The target is riboflavin kinase from the Microgenomates group.

Target sequence: MINRWFREKVVKGDGSGKKIGFPTLNLDKQKLEGKIKEGIYACLVRYKKKVYPGVLFYGPRLVKRESHNVLEIYVIDFDKNIYGRKIEYKVKNFIRKVKNFKGTKELREEIAKDVAKTLKLLTNTKV

Starting minibinder: QKNRNKDVDFPAFAKALGLKSASELFQVWLESGGPEVDAEKLNKVLTRFSPKQQEVFLEFIRALQ

All structures and binding outcomes here are computational predictions, and none has been measured.

The first step, A22L+Q27M in the binder's second helix, leaves predicted affinity about where it was. L22 keeps the backbone hydrogen bond to target D77 and adds packing against target L119. M27 rests on target Y52 but gives up the hydrogen bond that Q27 makes to the backbone of target V51. Gains and losses may cancel, and the starting design remains the template.

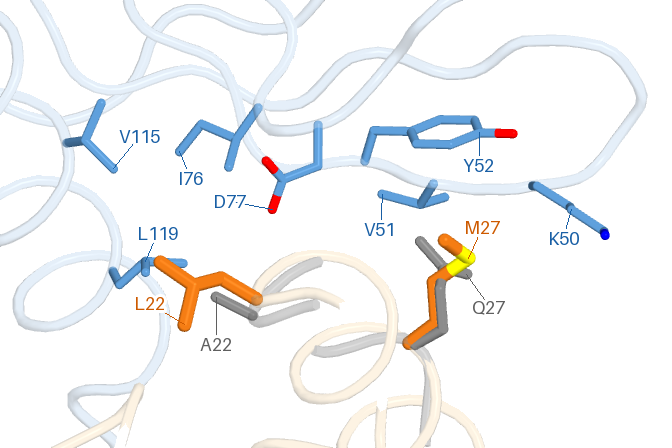
A22L+Q27M near target V51, Y52, D77 and L119, with old side chains gray, new ones orange and target residues blue. Dashes in these pictures mark polar contacts in a single prediction; only those that persist from model to model count as bonds in the text.

L64S, in the fourth helix, is predicted to weaken binding. The leucine packs against target T123, whereas the short, polar serine only grazes T123 and N124. A salt bridge appears between binder D7 and target K120, but it does not seem to make up for the lost packing.

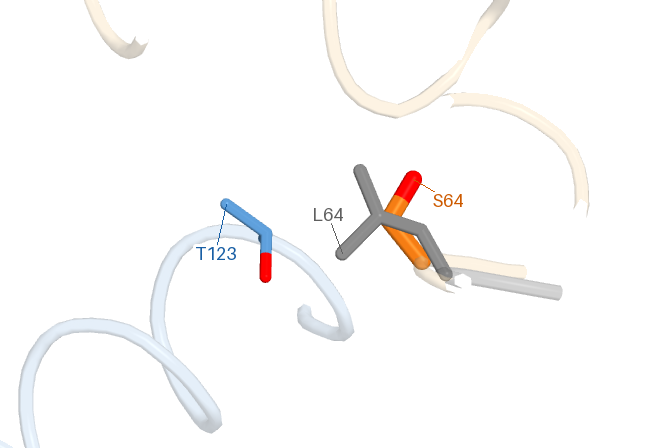
L64S beside target T123.

A22F+S23T+F26W+L64V comes out far behind in the prediction, with no reliable placement on the target. In the template, A22 and S23 hydrogen-bond to the target's I76–D77 loop, and F26 lies against target L44, P53, L122 and T123. Extra bulk could crowd either spot, though the damage cannot be assigned to any one swap.

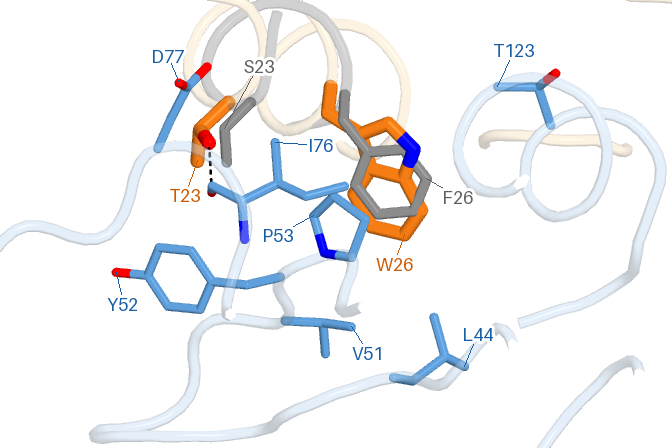
F26W and S23T with target L44, P53, I76, D77 and T123.

With F10M+F26Y, predicted affinity is much lower and the docking is uncertain. F10, in the first helix, normally covers target L119 and T123. Methionine removes its flat ring, while tyrosine brings a hydroxyl to the largely nonpolar patch under F26. Either could be costly.

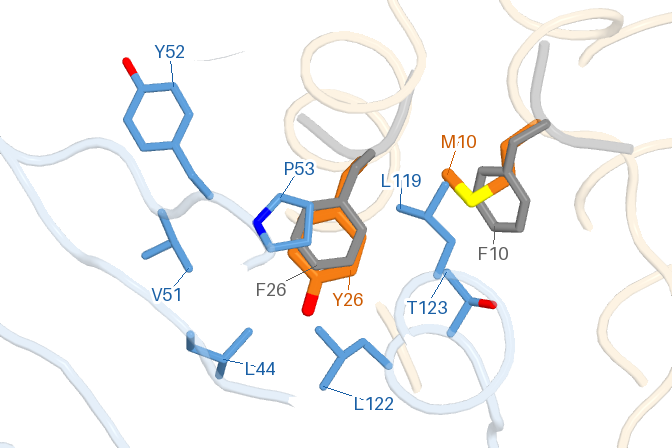
F26Y and F10M with target L44, P53, L119, L122 and T123.

K6D+F26R+W29R+L30T is predicted to weaken binding severely, and the model cannot settle on a complex. F26, W29 and L30 form a hydrophobic face on the second helix, with W29 on target T123 and L30 on target V51. Making that face charged and polar is a plausible cause, although an acid also replaces the lysine lying against target K120.

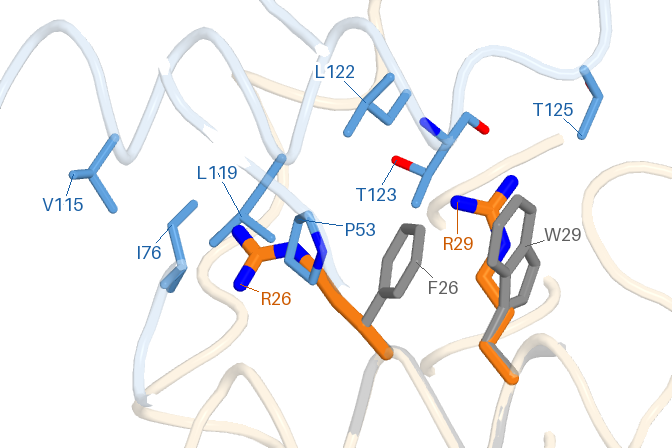
F26R and W29R laid onto the earlier design's pose, near target P53, L119, L122 and T123.

L64G comes out behind in the prediction. Like serine, glycine hardly reaches target T123 and N124, and binder K6 also slips off target K120. Glycine may loosen the helix too, but the simplest reading of both swaps is that the leucine's nonpolar bulk is useful.

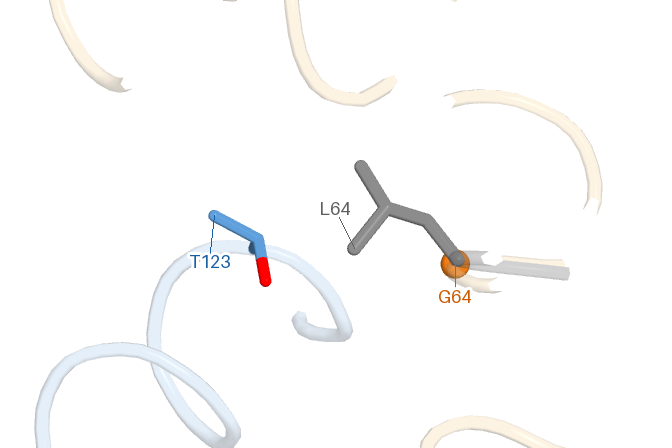
L64G next to target T123.

Predicted affinity falls sharply with Q27Y+P35Q, which has no dependable binding geometry. Tyrosine replaces the glutamine that hydrogen-bonds to the backbone of target V51, and glutamine replaces a loop proline that only brushes target T125. The ring may fit poorly or the loop may change shape, and this step cannot separate the two.

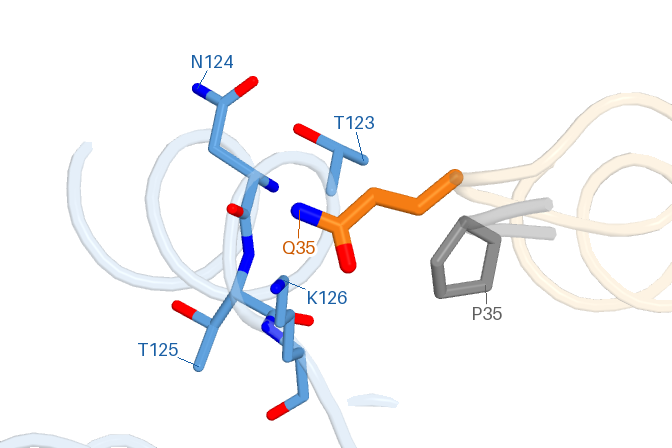
P35Q alongside target T123, N124, T125 and K126.

N5S makes no real difference to predicted binding. In the binder's N-terminal loop, the asparagine skims target K120, T123 and N124, and the serine skims only K120. The bridge from binder D7 to that lysine appears again without a clear benefit, so the template is unchanged.

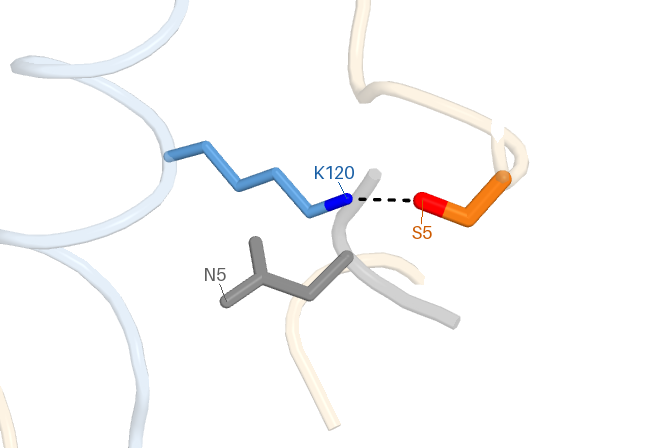
N5S near target K120, with the old binder laid onto the new pose.

F26V alone puts the design far behind in the prediction, without a trustworthy docked structure. The phenylalanine ring spans target L44 and P53 on the strands and L122 and T123 on the helix. Valine is hydrophobic too, but it is probably too short to bridge them, and its branching suits a helix less well.

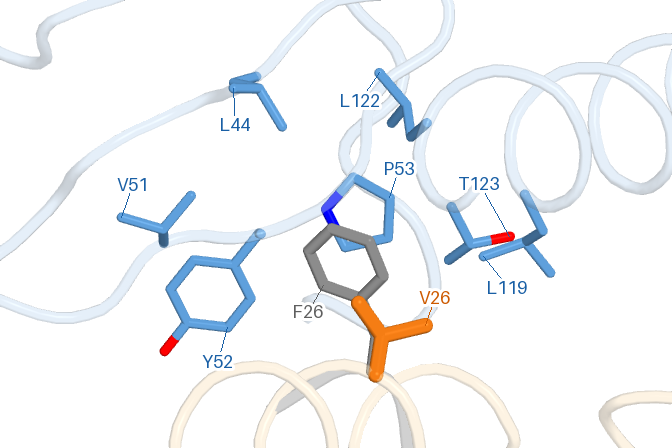
F26V laid onto the earlier design's pose, among target L44, P53, L122 and T123.

For K6F+F26R+Q27D+L64E, predicted affinity is far lower and the binder's position is unresolved. Charges replace the nonpolar side chains at binder positions 26 and 64, and aspartate cannot donate the side-chain hydrogen bond that a backbone carbonyl on the target would need. Losing F26 might be enough by itself, so little can be said about K6F.

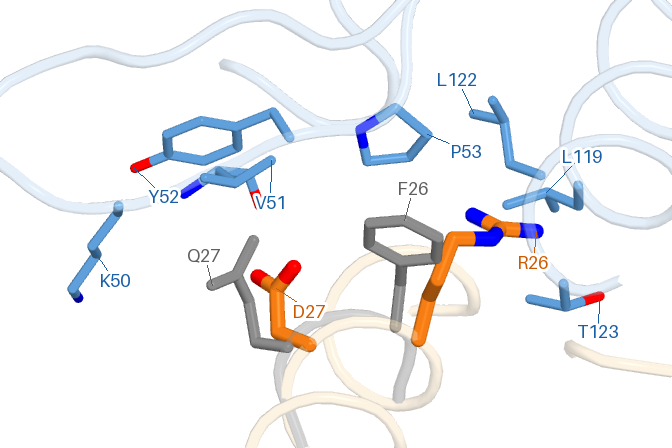
F26R and Q27D laid onto the earlier design's pose, with target K50, V51, P53, L122 and T123.

P35I is predicted to strengthen binding. Where the loop proline hardly meets target T125, isoleucine packs along N124, T125 and K126. Binder W29 and L30 now reach target V127, and binder E36 meets target K126, although K6 loses its contact with target K120. A larger nonpolar side chain, perhaps helped by a freer backbone, appears to gather the target's C-terminal tail against the binder. This design becomes the template.

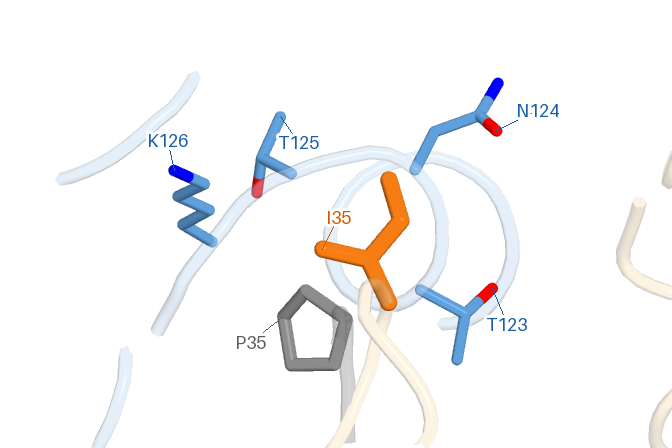
P35I with target T123, N124, T125 and K126.

S23K lowers predicted affinity drastically, and no convincing complex forms. The serine sits against target P53 and D77, hydrogen-bonding to the backbone of I76 and, through its own backbone, to D77. A lysine might look attractive next to an aspartate, but this spot seems to need a small polar group that can tuck in close.

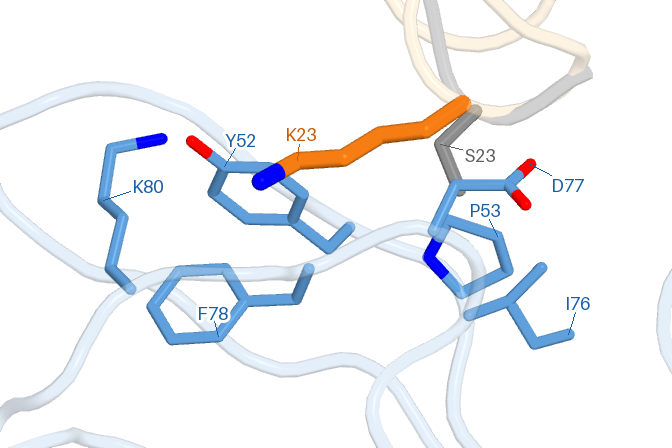
S23K laid onto the earlier design's pose, near target P53, I76 and D77.

Q27R comes out ahead in the prediction and is carried forward. Arginine preserves the hydrogen bond to the backbone of target V51, and its longer side chain also packs against target K50 and V51. That added surface probably explains the gain, even with a positively charged lysine as its neighbour.

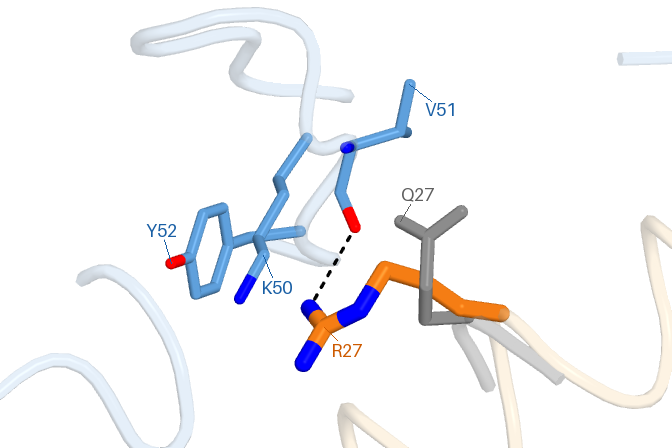
Q27R beside target K50, V51 and Y52.

N5D+L30R+E36A+L64T is predicted to weaken binding greatly, leaving the docking in doubt. In the template, L30 lies on target V51 and V127, an awkward place for a charge, and L64 supplies packing that threonine may not match. Alanine also removes the salt bridge from E36 to target K126, and aspartate puts a charge where N5 contacts target K120. Their separate effects are unknown.

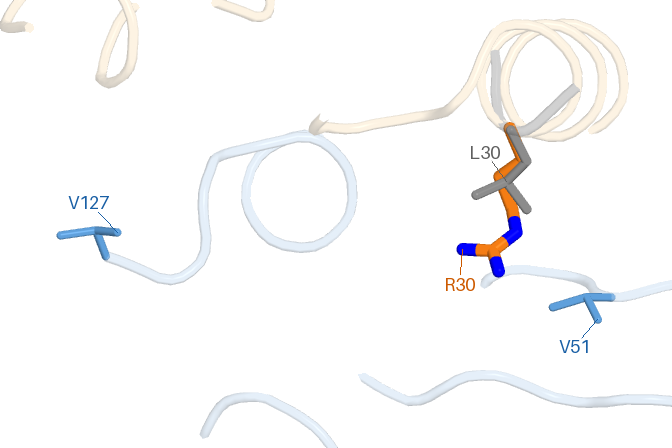
L30R with target V51 and V127.

Predicted affinity is higher with S21G+T47S, and both swaps join the template. Glycine, just before the second helix, has less contact with target D77 than serine does, and position 47 in the third helix makes no lasting contact either way. Binder D7 gains its salt bridge to target K120, while S23 loses a side-chain hydrogen bond to target D77. These contacts do not readily explain the improvement.

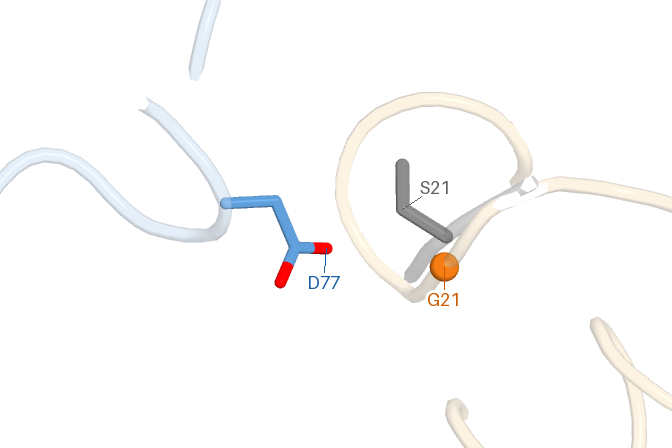
S21G near target D77.

V28F+S32A+E36D+A39E comes out ahead in the prediction, giving a new template. Binder positions 28, 32 and 39 have no steady contact with the target before or after, and the shorter D36 gives up the salt bridge and packing that E36 makes with target K126. The benefit may lie within the binder, where alanine, for instance, favors a helix more than serine does. In this combination, at least, the salt bridge is dispensable.

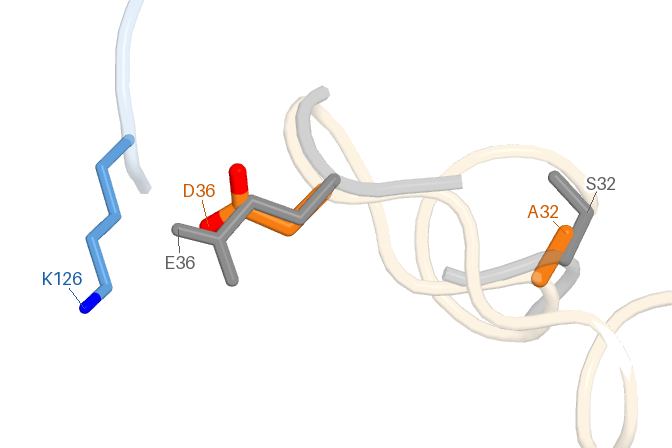
E36D and S32A, with target K126.

F26M is predicted to weaken binding markedly, and the binder again has no reliable position. Methionine is hydrophobic and longer than valine, yet it too fails to stand in for the ring on target L44, P53, L122 and T123. The patch seems to require the broad, rigid shape of phenylalanine as well as its nonpolar character.

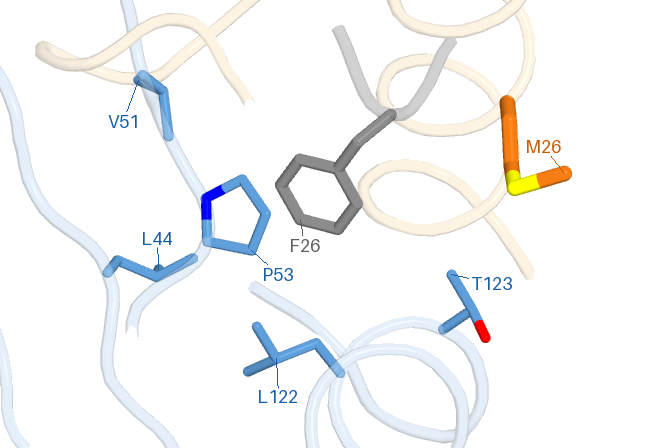
F26M laid onto the earlier design's pose, among target L44, V51, P53, L122 and T123.

The best design overall carries S21G+Q27R+V28F+S32A+P35I+E36D+A39E+T47S. It comes out far ahead of the start in the prediction, with a confidently modelled interface.

Final minibinder: QKNRNKDVDFPAFAKALGLKGASELFRFWLEAGGIDVDEEKLNKVLSRFSPKQQEVFLEFIRALQ

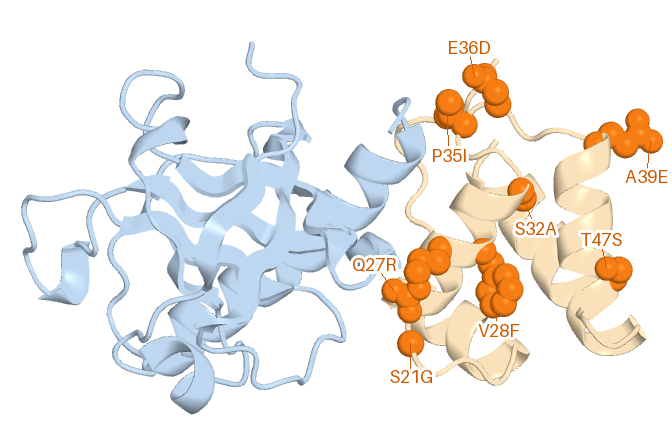
The final complex, with the target pale blue, the binder pale orange and side chains that differ from the start as orange spheres.

The predictions favor a binder that holds its second helix against this target's strands and C-terminal helix, with phenylalanine at position 26 on target L44, P53, L122 and T123. Every design lacking that residue falls far behind, including those where valine or methionine is the only change. Around it, binder F10, W29, L30 and L64 form a nonpolar rim over target L119, T123, V51 and V127. Only L64 is tested alone, and shrinking it lowers predicted affinity.

At the edges, the predictions favor a small hydrogen-bonding serine at binder position 23 against the target's I76–D77 loop, a long hydrogen-bond donor such as arginine at 27 on the target's K50–V51 strand, and a nonpolar isoleucine at 35 along target N124 to K126. They argue against replacing F26, putting a long lysine at 23, trimming L64 and, less directly, charging the hydrophobic face. Peripheral salt bridges to target K120 and K126 appear to matter less than close packing and hydrogen bonds to the target's backbone.